A tryptophan, the only one in the target, marks one edge of this binding site. The target is an anti-sigma factor antagonist from Streptomyces, possibly a single domain of it, and the site is a largely helical surface where nonpolar side chains lie among serines and arginines. The binder is a 90-residue minibinder.

Target sequence: MTEDLHLAVEHTHGSLTVTTVTGEISFRTAPHLRARGLELIGQGHHQLVLDLSDVGFCDSAGLSALIGIWHAAQGAGGTLALAAVPDRLMRVLTLTGLHTVLPAYATVADALAAHQRDTA

Starting binder: SAREILEEMMRLFDEAPDDPETREKLRKLGKEAVRLLREIIDAMPPSIRRFIMRVFADRAEELAGEIPKFSVEDVDDYLFYLDALIRIIQ

The predicted pose of the binder on its target:
Amino acid sequence: MTEDLHLAVEHTHGSLTVTTVTGEISFRTAPHLRARGLELIGQGHHQLVLDLSDVGFCDSAGLSALIGIWHAAQGAGGTLALAAVPDRLMRVLTLTGLHTVLPAYATVADALAAHQRDTA
Amino acid sequence: SAREILEEMMRLFDEAPDDPETREKLRKLGKEAVRLLREIIDAMPPSIRRFIMRVFADRAEELAGEIPKFSVEDVDDYLFYLDALIRIIQ
């Protein structure tokens, strides 16, 4: 059995779309993650929060996919933010300074609060 | 290729992660890998994508210079980042 990666849009708060990611983000599933993220942006979901609370593992292919999605969101005039980021990914984002470009929050609620302050 | 350089860096790191000679080799290899990525980026037409990739590559070069001072965990995280950049750019 191959690992599955599942993305489910949970809700929209104004222009912000929260999408839950379930499974592992690895070399095999990262292309699917990227494709689904780009699809959401193409459907008009330009301001995305990816909830990673059910993601137990993310490798470098996963980070590459997230950067690709972020780039597409920026091109559409939107943003990408991450919530409940796995520990290894958070260390990498912090070491590299990517967290200043690709914001990472402890919870979805924190990401929503940050969005509301930016749009108010 | 930058991919081949990263594979050598991973091998060296696995073999002797705290050895100062290894750290100096990793510093040089990291800068060389980024140099190759910059060549690819510089061949791109001017674009927002090109600009962003250049910013990421500049950061990767800066961090490569710090490898001798990094903890083992920081070197491992740097290699993770470099791998991700190679996947995006190549």

All structures here are computed, and each change in binding reflects a model's assessment of the interface, not a measurement.

The binder's third helix lays Arg49, Ile52, Phe56 and Leu63 against the target's His71, Trp70, Leu98 and Thr96, respectively. Its fourth helix presents Phe80, Tyr81 and Ala84 to a mostly nonpolar patch, while its Glu73, Asp76 and Asp77 form salt bridges with the target's Arg88 and Arg91. Mutations are always in the binder, and each candidate is compared with the template, the best design so far.

The first candidate carries Asp74→Ser, and predicted affinity is essentially unchanged. Both side chains only graze the target's Leu95, so the lost charge seems to contribute little here. The starting design remains the template.

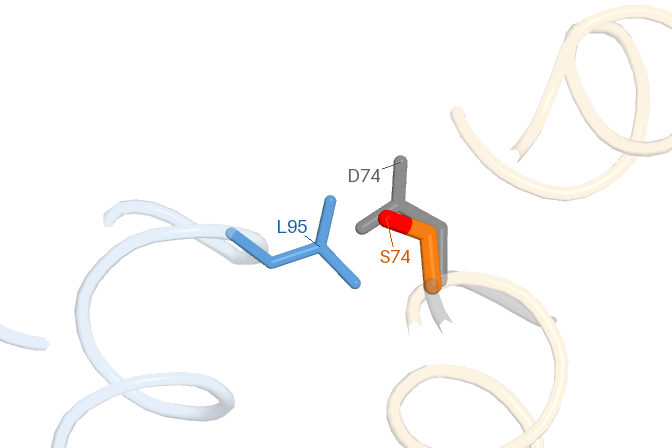
Asp74→Ser beside the target's Leu95, with the old side chain gray, the new one orange and target residues blue. Throughout, dashed lines are the polar contacts of just the one model drawn; a bond that most other predictions lack is treated as absent in the text.

Arg59→Asn is predicted to bind about as well as the template. Arginine hydrogen-bonds to the backbone of the target's Leu95 and Thr96 and packs against Thr96. The shorter asparagine retains just the bond to Thr96, which suggests that arginine's reach and charge are dispensable. The mutation is not kept.

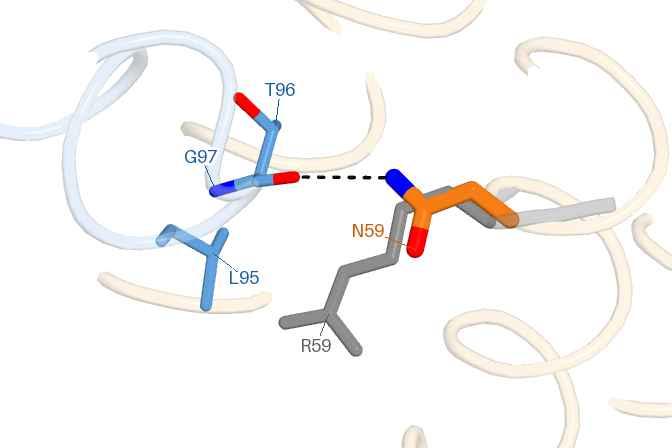
Arg59→Asn with the target's Leu95, Thr96 and Gly97.

With Glu73→Lys and Tyr81→Arg, predicted binding is far weaker. Glu73 pairs with the target's Arg91, and Tyr81 rests on the target's Thr96 and Leu98. The candidate cannot be placed reliably, so its contacts are unknown. Charge reversal beside an arginine and a new charge on a nonpolar surface are both plausible causes. Neither mutation carries forward.

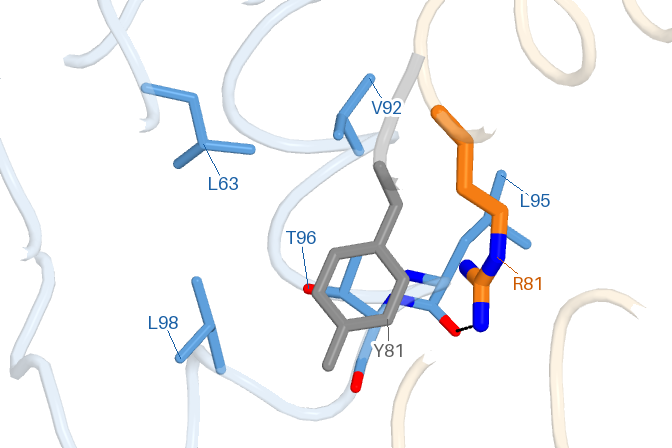
Tyr81→Arg with the target's Leu63, Val92, Leu95, Thr96 and Leu98.

Phe80→Ser makes a much poorer predicted binder and is discarded. The phenyl ring sits among the target's Cys58, Asp59, Ser60, Leu63, Arg88 and Val92, whereas the serine version has no dependable modelled position on the target. A small polar side chain probably leaves this central space unfilled.

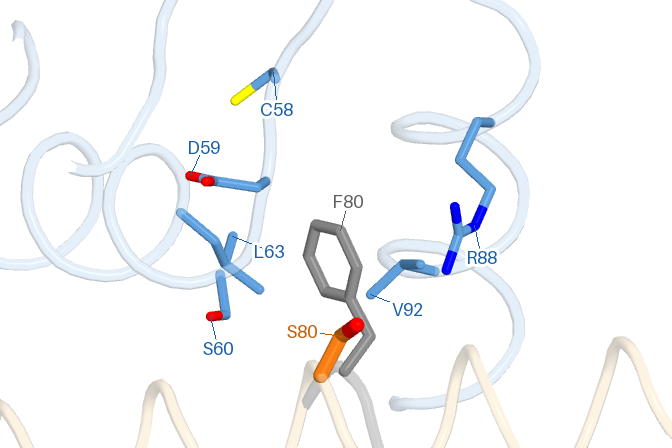
Phe80→Ser amid the target's Cys58, Asp59, Ser60, Leu63, Arg88 and Val92.

Together, Ile52→Val and Asp77→Val leave predicted affinity about level. Val52 still meets the target's Trp70. Position 77 gives up salt bridges to the target's Arg88 and Arg91 and instead packs against Arg91, Val92 and Leu95, while the binder's Asp74 picks up a bridge to Arg91. Nonpolar contact and the substitute bridge may offset the loss. The template stands.

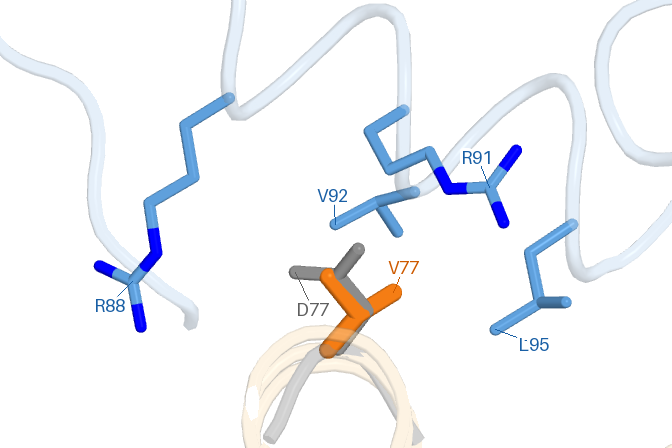
Asp77→Val with the target's Arg88, Arg91, Val92 and Leu95.

Ile48→Leu has no appreciable effect on predicted binding and is not adopted. Neither isomer stays in contact with the target, so reshaping this side chain presumably goes unfelt at the interface.

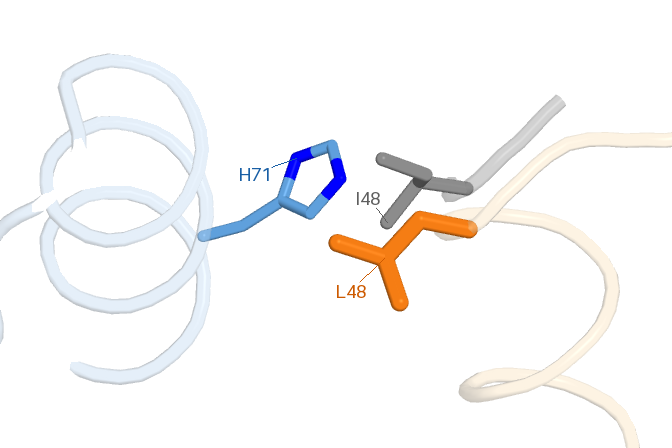
Ile48→Leu near the target's His71.

The pair Asp83→Asn and Ala84→Leu is predicted to weaken binding greatly. In the template, Asp83 hydrogen-bonds to the target's Ser60, and Ala84 fits against the target's Ser60, Leu63 and Ser64. No trustworthy arrangement emerges for the candidate. Leucine may be too large for a space that suits a methyl group, though neutralizing the aspartate could also matter. Both are dropped.

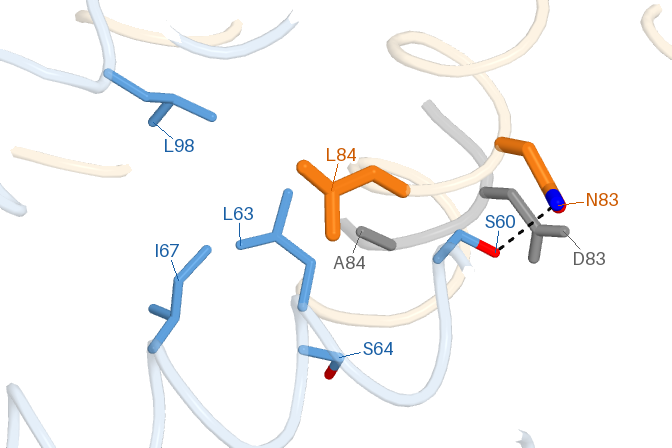
Ala84→Leu and Asp83→Asn with the target's Ser60, Leu63, Ser64, Ile67 and Leu98.

For Asp77→Lys with Ile88→Gln, predicted affinity is lower. Lys77 brings a positive charge close to the target's Arg88, where aspartate offered a salt bridge. Gln88 keeps isoleucine's contact with the target's Ile67 and adds hydrogen bonds to its Ser64, while the binder's Arg87 stops packing on that serine. Repulsion is a likely cause, but the mutations are not tested separately, and neither is retained.

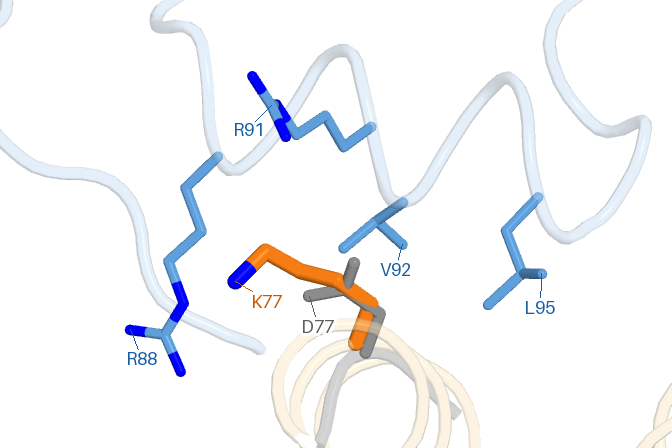
Asp77→Lys with the target's Arg88, Arg91, Val92 and Leu95.

Combining Phe70→Leu and Arg87→Ala gives a comparable predicted binder. Phe70, in a binder loop, merely brushes the target's Leu95, and leucine makes no lasting contact. Arg87 hydrogen-bonds to the target's Ser60 and lies against its Phe27, Ala61 and Ser64, nearly all of which alanine forfeits. A side chain can apparently touch a great deal without being essential. The template is unchanged.

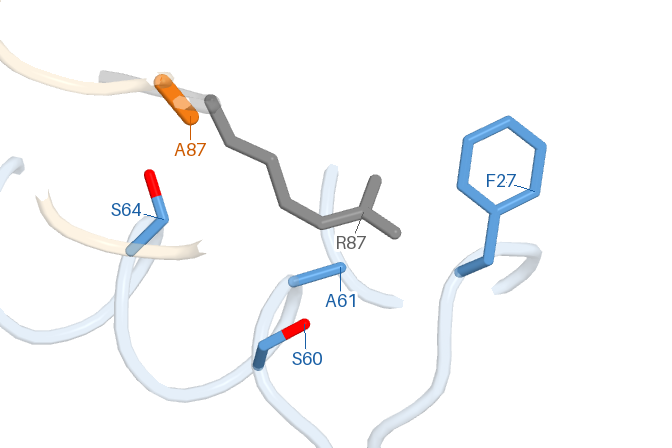
Arg87→Ala with the target's Phe27, Ser60, Ala61 and Ser64.

A candidate with Glu73→Arg and Tyr78→Arg is predicted to bind worse. Arg73 replaces the salt bridge to the target's Arg91 with a pairing of like charges. Arg78 packs on the target's Leu95, which tyrosine hardly reaches, but the binder's Leu63 loses the target's Thr96. Added positive charge again seems ill suited to this region, and both mutations are set aside.

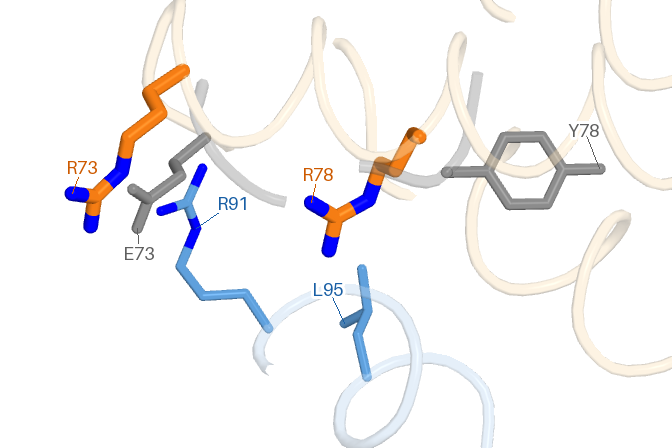
Glu73→Arg and Tyr78→Arg with the target's Arg91 and Leu95.

With Ile88→Thr, predicted affinity is higher. Isoleucine packs against the target's Ser64 and Ile67; threonine gives up that packing and hydrogen-bonds to Ser64, with the backbone also taking part. A compact polar residue seems a better partner for the serine. Gln88 makes similar bonds in a poorer predicted binder, so either its greater length or the accompanying Lys77 may outweigh them. Thr88 enters the template.

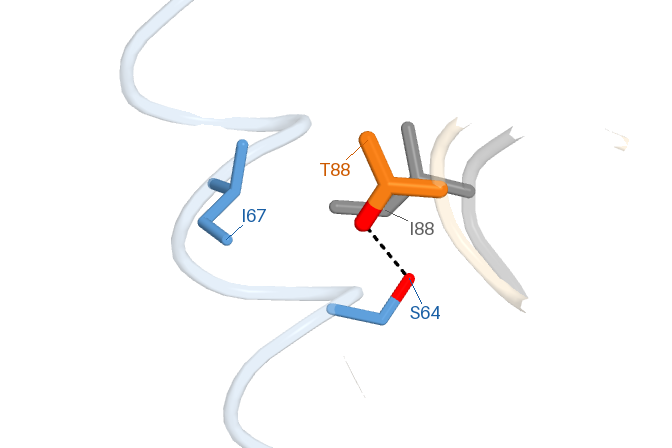
Ile88→Thr with the target's Ser64 and Ile67.

Phe56→Gly with Leu63→Tyr is predicted to bind far worse. Phe56 covers the target's Leu98 and Val101, whereas glycine scarcely reaches even Thr96. Tyr63 meets the target's Leu95 instead of Thr96, and the binder's Arg59 and Arg87 lose contacts too. New packing by the binder's Ile48 and Tyr81 does not compensate. Removing the ring probably leaves a gap, and glycine may loosen the helix, but the bulkier tyrosine could share the blame. Neither is kept.

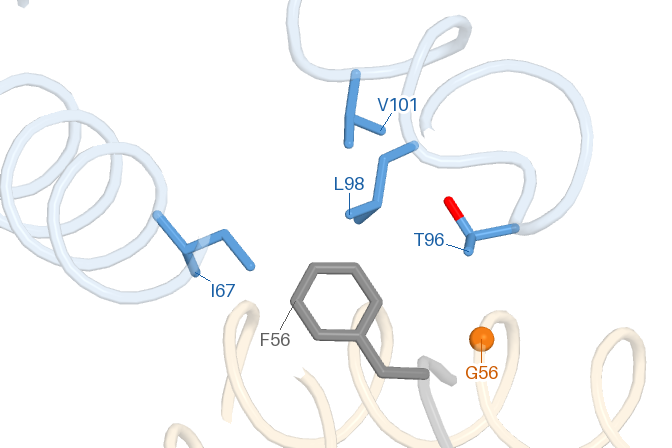
Phe56→Gly with the target's Ile67, Thr96, Leu98 and Val101.

Asp77→Leu and Phe80→Met together are predicted to strengthen binding. Leu77 trades aspartate's salt bridges for packing on the target's Arg91 and Val92; the hydrocarbon stem of an arginine can itself serve as a nonpolar surface. Met80 keeps the ring's contacts with the target's Asp59, Ser60, Leu63 and Val92, though not with Cys58 or Arg88. Unlike serine, methionine supplies nonpolar bulk, and its flexibility may improve the fit. Which mutation matters more is unresolved, and both join Thr88 in the template.

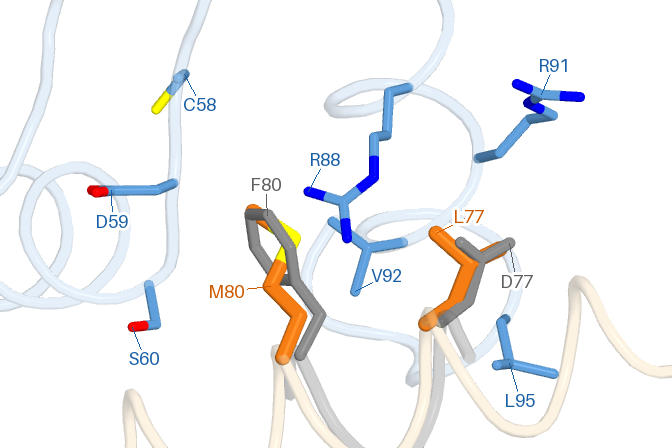
Phe80→Met and Asp77→Leu with the target's Cys58, Asp59, Ser60, Arg88, Arg91, Val92 and Leu95.

Next come Leu63→Ile and Glu73→Leu, and predicted binding is weaker. Ile63 meets the target's Thr96 as leucine does, but Leu73 loses the salt bridge to the target's Arg91 and barely reaches it. The binder's Asp74 bridges to Arg91 instead, and its Phe70 and Leu77 gain packing, apparently without making up the difference. Losing glutamate is the more visible change, although isoleucine's branching may also suit the helix less. The template keeps Leu63 and Glu73.

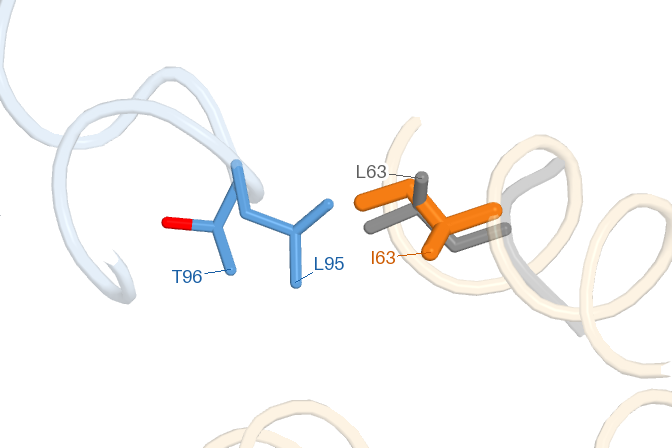
Leu63→Ile with the target's Leu95 and Thr96.

Ile52→Met plus Val55→Lys yields a better predicted binder. Methionine lies against the target's Trp70, as isoleucine does, and neither residue at position 55 holds a contact. Elsewhere, the binder's Ala84 regains packing on the target's Ser64. Methionine may adapt well to the flat indole ring, but the contacts do not clearly explain the gain or assign it to one mutation. Both pass into the template.

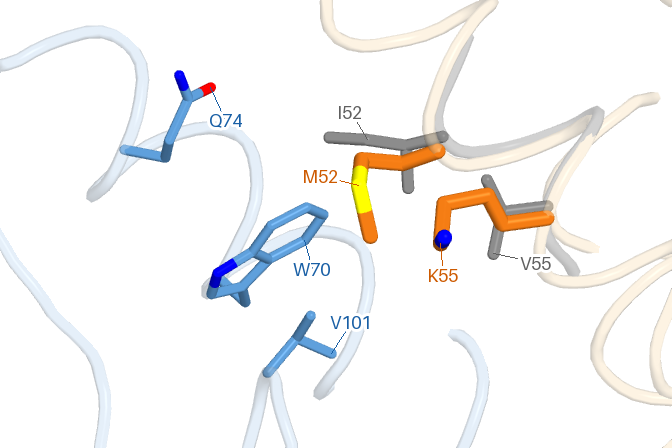
Ile52→Met and Val55→Lys with the target's Trp70, Gln74 and Val101.

With Ile48→Pro and Asp74→Glu, predicted affinity hardly moves. Proline loses a glancing contact with the target's Gln74, and glutamate, like aspartate, only skims the target's Leu95. Both positions again appear peripheral, and the template stays as it is.

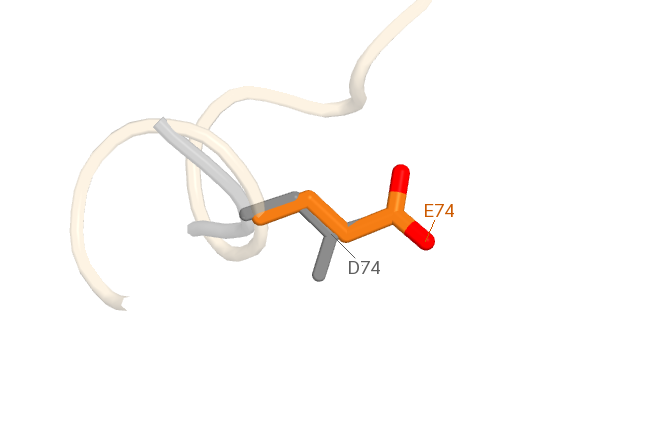
Asp74→Glu, with no target residue close enough to be drawn.

The best design overall carries Ile52→Met, Val55→Lys, Asp77→Leu, Phe80→Met and Ile88→Thr. It is predicted to bind far better than the starting design, with a confidently modelled interface.

Final binder: SAREILEEMMRLFDEAPDDPETREKLRKLGKEAVRLLREIIDAMPPSIRRFMMRKFADRAEELAGEIPKFSVEDVDLYLMYLDALIRTIQ

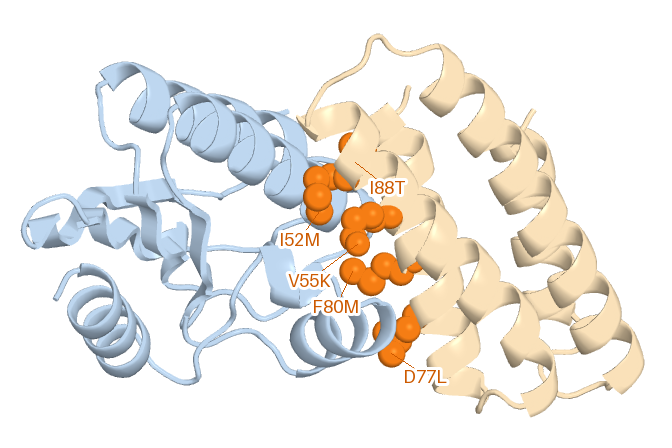
The final complex, with the target pale blue, the binder pale orange and side chains that differ from the start as orange spheres.

The predictions favor a binder with a well-filled nonpolar center. The clearest requirement is a sizeable hydrophobic side chain at binder position 80, against the target's Leu63 and Val92, with Met80 and Leu77 the preferred combination. Evidence from paired mutations also supports keeping the binder's Phe56 and Tyr81 over the target's Leu98, its Leu63 against Thr96, and its small Ala84 beside Asp83. Met52, introduced with Lys55, covers the target's Trp70.

Around that center, the predictions favor threonine at binder position 88 to hydrogen-bond with the target's Ser64, and glutamate at 73 to pair with the target's Arg91. Binder positions 48, 59, 70, 74 and 87 tolerate the substitutions tried. They disfavor a small polar residue at 80 and, less certainly, glycine at 56, extra bulk at 84, and positive charge at 73, 77 or 81, on the face that meets the target's arginines and the nonpolar patch beside them.